User: How does a small helical binder grip a patch where leucine, isoleucine, valine and aromatic side chains lie among charges of both signs? The target is the flagellar protein FliJ from Hahella, and the design is a 63-residue minibinder.

Target: MSAKRRIKALEITRTTTSIKLFRELEQVQALHEQYSALVNKIQRIDTEIEYSEIALRKFQTPGAACDINDLILIQGVLKELNFRRNEVAGLMEEMHEALQEHRLDVALLRRRREELDKRKKLVIASEEALRNNKLDTELSELRRSQKL

Starting design: MDAFDRVLDELEPQIVSPEPREYLERVRRARRNLKANGADPEFIRFFERFWIRMLRRKIRASR

Here is the predicted structure of the unmutated complex.
Amino acid sequence: MSAKRRIKALEITRTTTSIKLFRELEQVQALHEQYSALVNKIQRIDTEIEYSEIALRKFQTPGAACDINDLILIQGVLKELNFRRNEVAGLMEEMHEALQEHRLDVALLRRRREELDKRKKLVIASEEALRNNKLDTELSELRRSQKL
Amino acid sequence: MDAFDRVLDELEPQIVSPEPREYLERVRRARRNLKANGADPEFIRFFERFWIRMLRRKIRASR
Repeated sequence: MSAKRRIKALEITRTTTSIKLFRELEQVQALHEQYSALVNKIQRIDTEIEYSEIALRKFQTPGAACDINDLILIQGVLKELNFRRNEVAGLMEEMHEALQEHRLDVALLRRRREELDKRKKLVIASEEALRNNKLDTELSELRRSQKL
Repeated sequence: MDAFDRVLDELEPQIVSPEPREYLERVRRARRNLKANGADPEFIRFFERFWIRMLRRKIRASR
């Protein structure tokens, strides 16, 4: 395969790699935004749990206006909030795993692009060296033939 | 009449079974007791939104 064809093939492969890299970076950003939204959701749930725990303590204060149905109602809120917290935490774990996989793919694609750039430089340098040697040989032969 | 009571009044005619009706009564009592116990208005608003959402869910499940 000619050097010209090899360089073109490397350029095509580099372009394909860059397109894949762009797609992976878009995935990383989308997942990071979704993960950040889930972090905010956990923080809000934790605040609501705190509110519910404070309300429960107020009902349990000596002299407080309270009956058992009030406590059951607040404990139901806590049960629901804890259930939701567990769901969000599970989603965060899944998203964290997916994010790490995409970040690894980004790193691998960047390395491949660097390798393609190095190969291209080597092919260009090798072709240039061969051209210069051929030119030197032709000039040397021309000088010899001009001796008369 | 505040917005919370207005929403409960709109939902009450939709209740056709004992469970959501018992829940509605518990919610009214608990809200009154939270206010009597000096609960922060921010706490009360949180519980109001939560309880309305749960009541709507219970009404739908009881149809």

Reply: It has to cover the greasy surface while accommodating those charges, here using its second and third helices. All structures and changes in binding discussed here are predictions, not measurements. Each mutant is compared with the incumbent, the best design so far.

User: In the binder's third helix, Phe50 rests on the target's Val77 and Glu80, and Arg53 lies near its Arg84. Is Phe50→Met + Arg53→Glu predicted to bind more strongly or more weakly?

Reply: More strongly, and it becomes the incumbent. Met50 keeps both contacts and reaches Leu81 and Arg84, while Glu53 forms a salt bridge with Arg84. Flexible packing and relief of repulsion may both help; their shares are unknown.

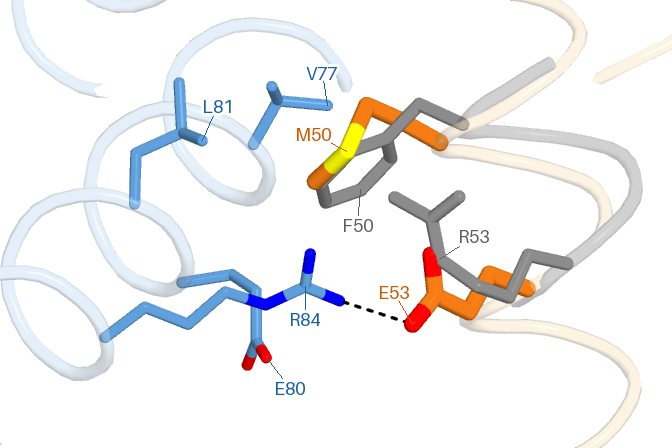
Phe50→Met + Arg53→Glu by Val77, Glu80, Leu81 and Arg84, with old side chains gray, new ones orange and target residues blue. Dashes in these pictures mark polar contacts in a single prediction; some don't hold up in repeat predictions, and the text doesn't count them.

User: Does replacing that packing methionine and bridging glutamate, with Met50→Arg + Glu53→Trp, leave less predicted affinity?

Reply: Yes, far less. No reliable bound arrangement emerges. Placing a charge by hydrophobic residues and removing the salt bridge are both plausible causes.

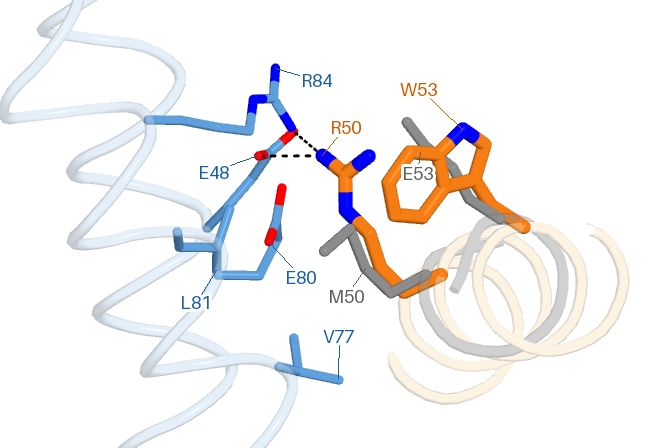
Met50→Arg + Glu53→Trp near the target's Glu48, Val77, Glu80, Leu81 and Arg84.

User: Binder Glu42, in the third helix, packs against and hydrogen-bonds to the target's Tyr51. Does Glu42→Gln + Glu53→Lys, which also alters Arg84's partner, sacrifice predicted strength?

Reply: Yes. Gln42 keeps both interactions, but binder Phe46 loses touch with Tyr51. Lys53 pairs with the target's Glu80 yet sits near Arg84. That repulsion is a likely cost, though the changes are not separated.

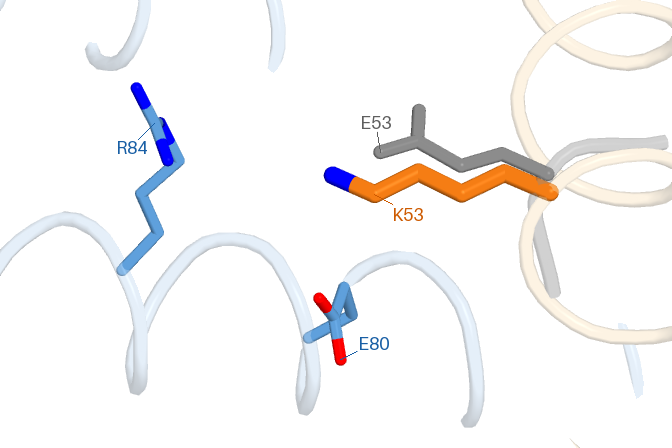
Glu53→Lys beside the target's Glu80 and Arg84.

User: Ala39, in the loop between the two binding helices, makes no lasting contact. Would Ala39→Ile be expected to raise or lower binding?

Reply: Raise it, most likely, so this change is kept. Ile39 lies against the target's Ala55 and Lys58, probably burying surface that alanine is too short to reach. Even lysine offers a hydrocarbon stem for packing.

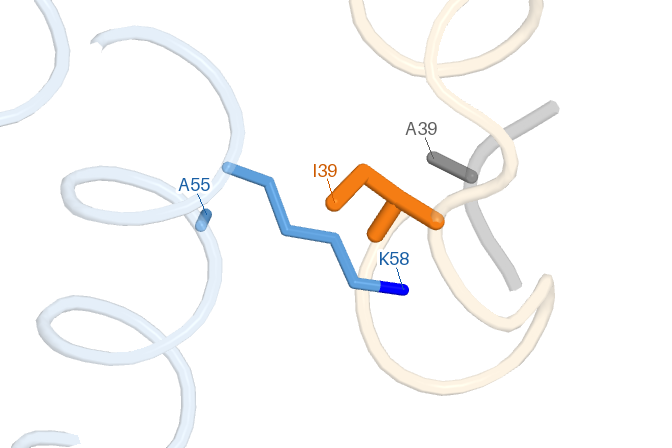
Ala39→Ile against the target's Ala55 and Lys58.

User: The binder's third-helix Trp51 covers the target's Leu73 and Val77. Is Trp51→Phe stronger or weaker in the prediction?

Reply: Neither, it is about on par, and Trp51 stays. The smaller ring touches only Val77, and a couple of other contacts lapse. Binder Arg26 gains contact with Leu73, perhaps compensating.

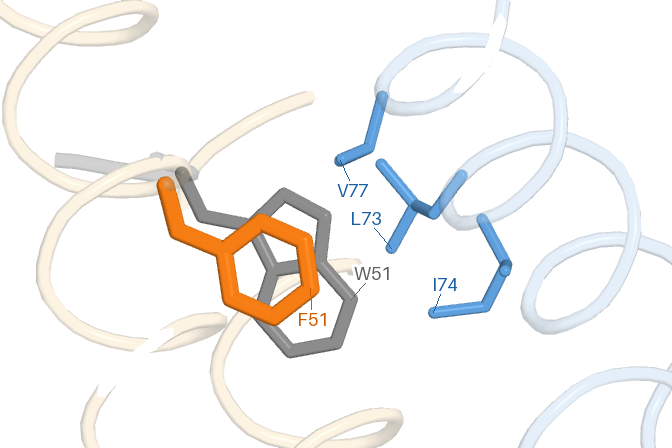
Trp51→Phe near the target's Leu73, Ile74 and Val77.

User: Arg29, in the binder's second helix, makes a salt bridge with the target's Asp67. Does Arg29→Glu retain less predicted affinity?

Reply: No, about the same, and it is not adopted. Glu29 puts a like charge near Asp67, so the bridge seems to contribute little, possibly because water screens it.

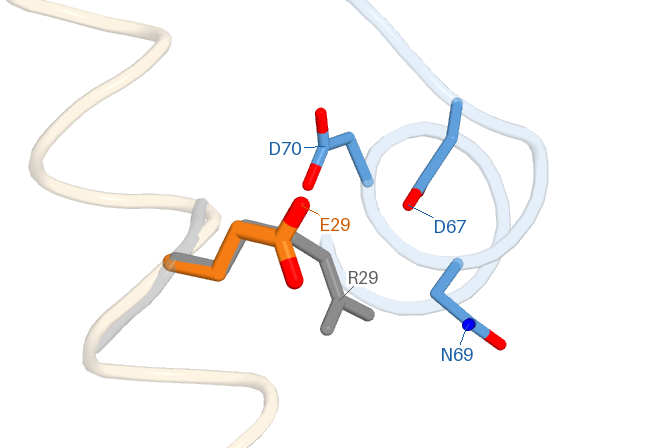
Arg29→Glu near the target's Asp67, Asn69 and Asp70.

User: Tyr23, on the same helix, leans on the target's Leu73. Does Tyr23→Leu cost binding strength in the model?

Reply: Yes, a great deal. Leu23 only grazes Leu73, suggesting that the position needs the reach or broad face of the ring.

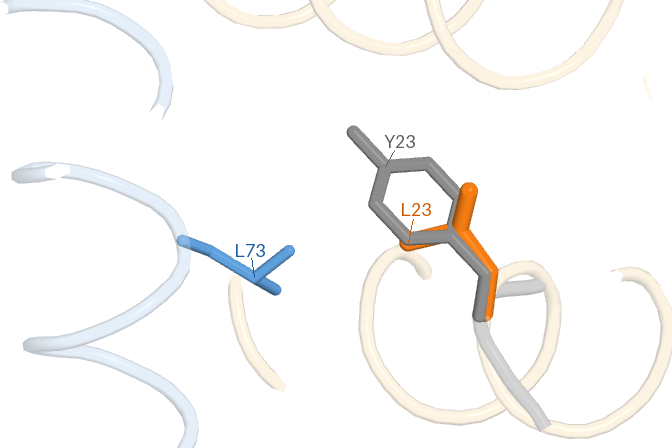
Tyr23→Leu beside the target's Leu73.

User: Asn37 ends that helix, touching the target's Phe59 and Ala65 and hydrogen-bonding to the Ala65 backbone. Which way should Asn37→Gln move binding?

Reply: Down, most likely. Gln37 keeps the hydrogen bond and Phe59 but no longer packs against Ala65, and binder Asn33 loses both Phe59 and Ala65. The extra methylene probably disturbs a close fit.

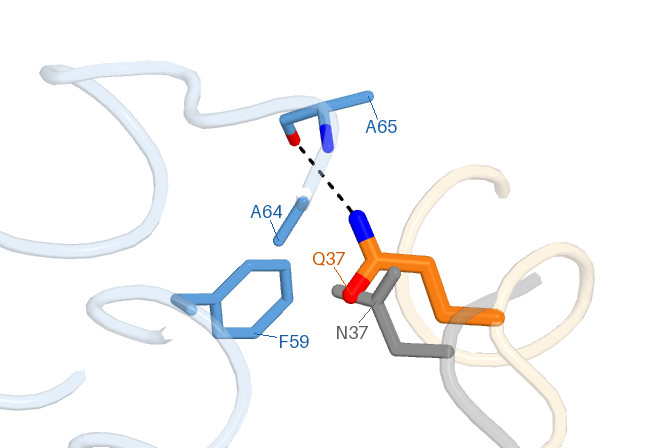
Asn37→Gln by the target's Phe59, Ala64 and Ala65.

User: Returning to the binder's partner for Asp67, is Arg29→Phe computed to be stronger or weaker?

Reply: Neither, so Arg29 remains. The ring lies against Asp67, and binder Arg26 gains a hydrogen bond to the target's Asn69. With positive, negative and aromatic residues all comparable, position 29 looks permissive.

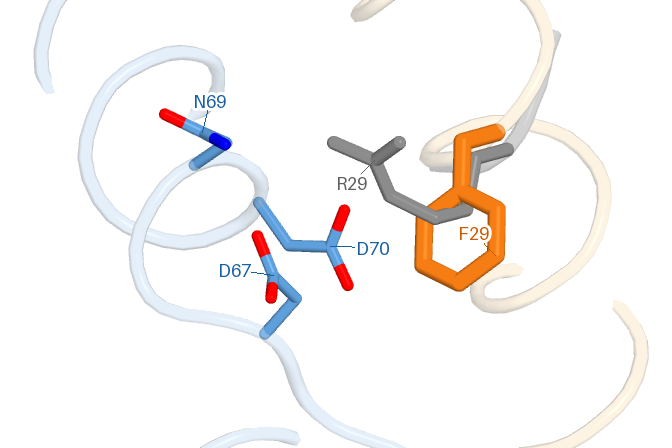
Arg29→Phe near the target's Asp67, Asn69 and Asp70.

User: Binder Trp51 sits on Leu73 and Val77, while Arg57, further along its helix, bridges to the target's Glu80 near Arg84. Does Trp51→Tyr + Arg57→Gln hold less predicted affinity?

Reply: Yes, much less. The binder's Tyr51 touches Leu73 and hydrogen-bonds to its backbone but leaves Val77, and Gln57 finds no steady partner. Contacts around the target's Phe59 and Ala65 also rearrange. Since phenylalanine is tolerated at 51, the added hydroxyl or the lost salt bridge may be responsible, or both.

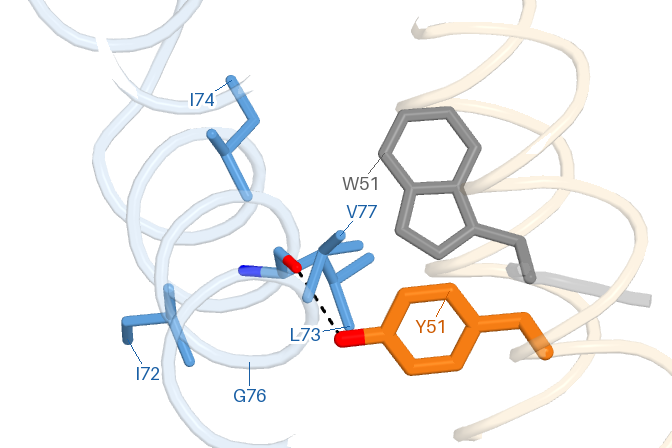
Trp51→Tyr near the target's Ile72, Leu73, Ile74, Gly76 and Val77.

User: Binder Asn37 holds the Ala65 backbone, and the loop's Gly38 just brushes the target's Lys58. Does Asn37→Val + Gly38→Leu give up predicted strength?

Reply: Yes, severely, and no trustworthy pose results. Valine's side chain cannot hydrogen-bond, and leucine may resist a turn that glycine allows, but either explanation is conjecture.

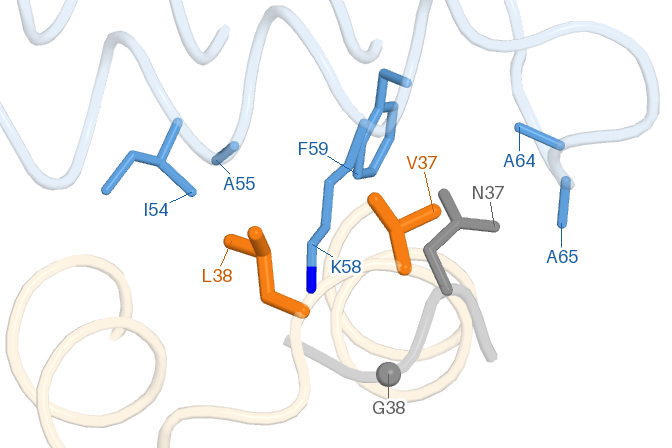
Asn37→Val + Gly38→Leu laid onto the earlier design's pose, near the target's Ile54, Ala55, Lys58, Phe59, Ala64 and Ala65.

User: Phe43, in the binder's third helix, contacts the target's Tyr51 and Ile54. Would Phe43→Ile be expected to raise or lower binding?

Reply: Raise it, most likely, giving a new incumbent. Ile43 has the same partners, and neighbouring Glu42 gains packing against Tyr51. The smaller side chain may fit more comfortably, though the contacts explain little.

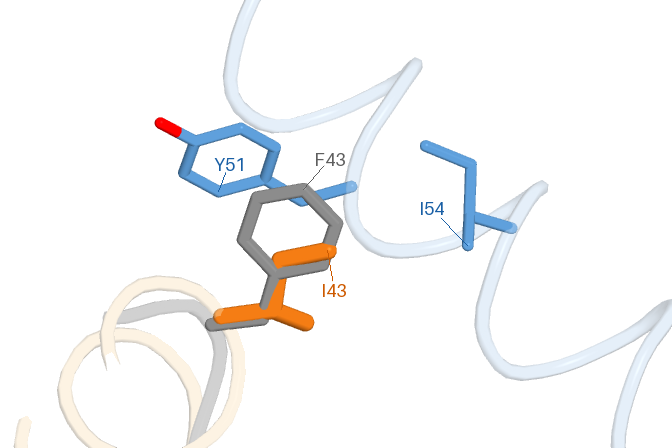
Phe43→Ile against the target's Tyr51 and Ile54.

User: Given that binder Glu42 also hydrogen-bonds to that tyrosine, is Glu42→Arg a stronger or weaker predicted binder?

Reply: Neither, and Glu42 stays. Arg42 hardly meets Tyr51, while binder Arg26 picks up Leu73. The hydrogen bond appears dispensable.

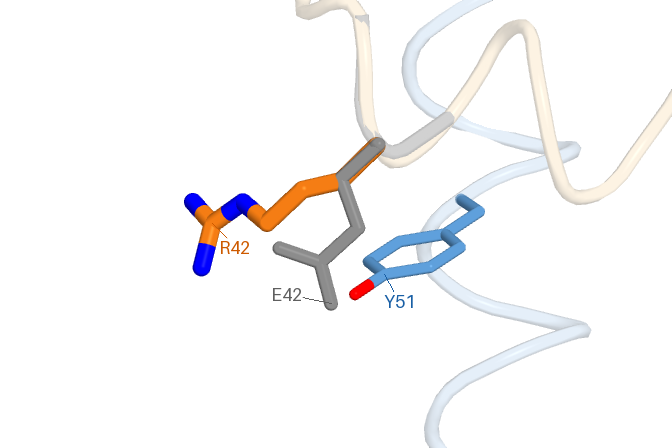
Glu42→Arg beside the target's Tyr51.

User: With Ile43 in place, binder Trp51 still spans Leu73 and Val77. Does Trp51→Phe now retain less predicted affinity?

Reply: No, again about the same, and it is not kept. Phe51 touches Val77 alone; binder Asn37 gains the target's Phe59, and binder Ala30 loses its Asp70 contact. The smaller ring seems sufficient in both backgrounds.

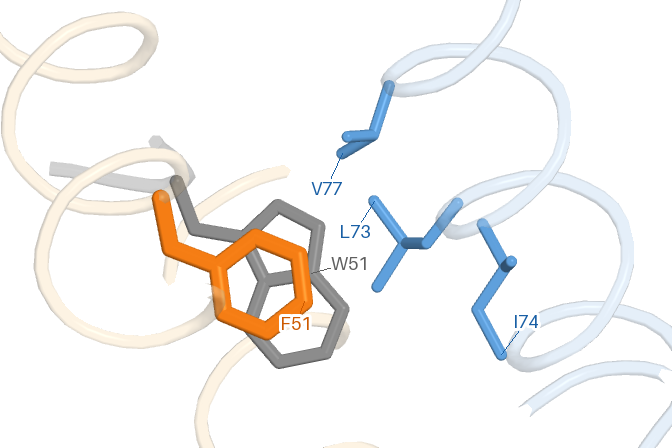
Trp51→Phe in the Ile43 design, near the target's Leu73, Ile74 and Val77.

User: Arg26, in the binder's second helix, rests against the target's Asn69. Does Arg26→Ala sacrifice modelled strength?

Reply: No, strength is preserved, and the incumbent stands. Ala26 touches Leu73 instead, so the long charged side chain apparently adds little.

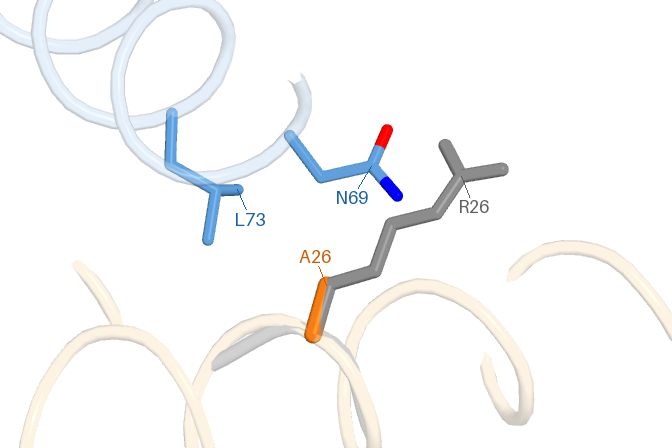
Arg26→Ala near the target's Asn69 and Leu73.

User: The binder's third-helix Phe47 contacts the target's Ser52, Ala55, Ile74 and Val77. Should Phe47→Leu raise or lower binding?

Reply: Neither; binding would likely be unchanged, and Phe47 is retained. Leu47 keeps only Ile74 and Val77, while binder Trp51 gains Ile74. Covering those hydrophobic residues may be what matters.

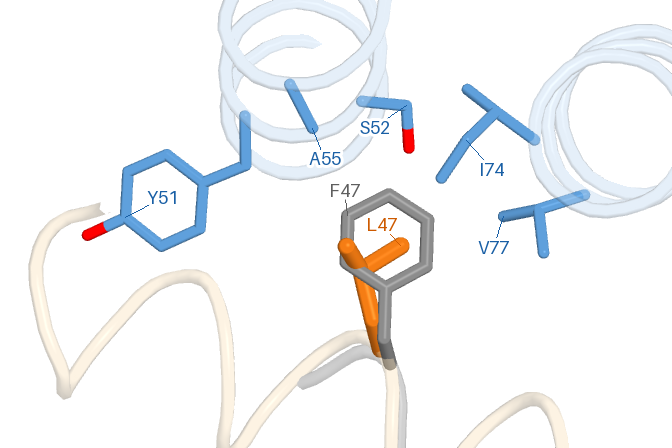
Phe47→Leu near the target's Tyr51, Ser52, Ala55, Ile74 and Val77.

User: Which design is best overall?

Reply: The one carrying Ala39→Ile + Phe43→Ile + Phe50→Met + Arg53→Glu. It has a confidently modelled interface and is predicted to bind far better than the start.

Final design: MDAFDRVLDELEPQIVSPEPREYLERVRRARRNLKANGIDPEIIRFFERMWIEMLRRKIRASR

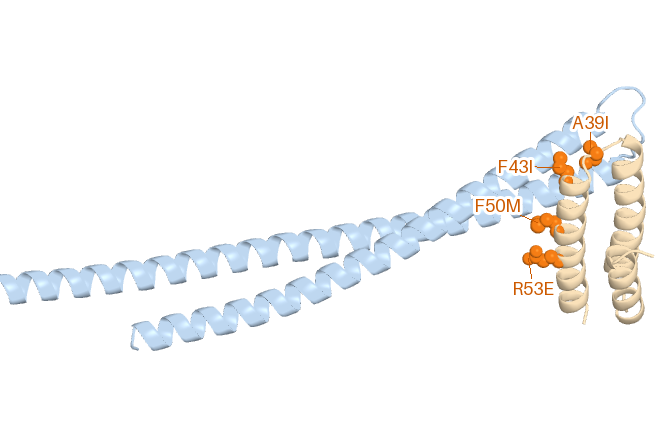
The whole final complex, with the target pale blue, the binder pale orange and side chains that differ from the start as orange spheres.

User: What does this target want from a binder?

Reply: The predictions favor broad hydrophobic coverage: binder Tyr23 on the target's Leu73, Ile39 on Ala55 and Lys58, and Ile43 on Tyr51 and Ile54. Around the target's Val77, they accept phenylalanine or leucine at binder position 47 and tryptophan or phenylalanine at 51.

They also favor the binder's short Asn37 at the target's Ala65 backbone, and Met50 together with an acidic residue at 53 facing Arg84. Binder Gly38 and Arg57, the partner of Glu80, are prudent to keep, although neither is changed alone. Positions 26, 29 and 42 look tolerant.

They disfavor leucine at 23 and glutamine at 37. On the evidence of paired changes only, they also argue against arginine at 50, lysine or tryptophan at 53, tyrosine at 51 with glutamine at 57, and valine with leucine at 37 and 38.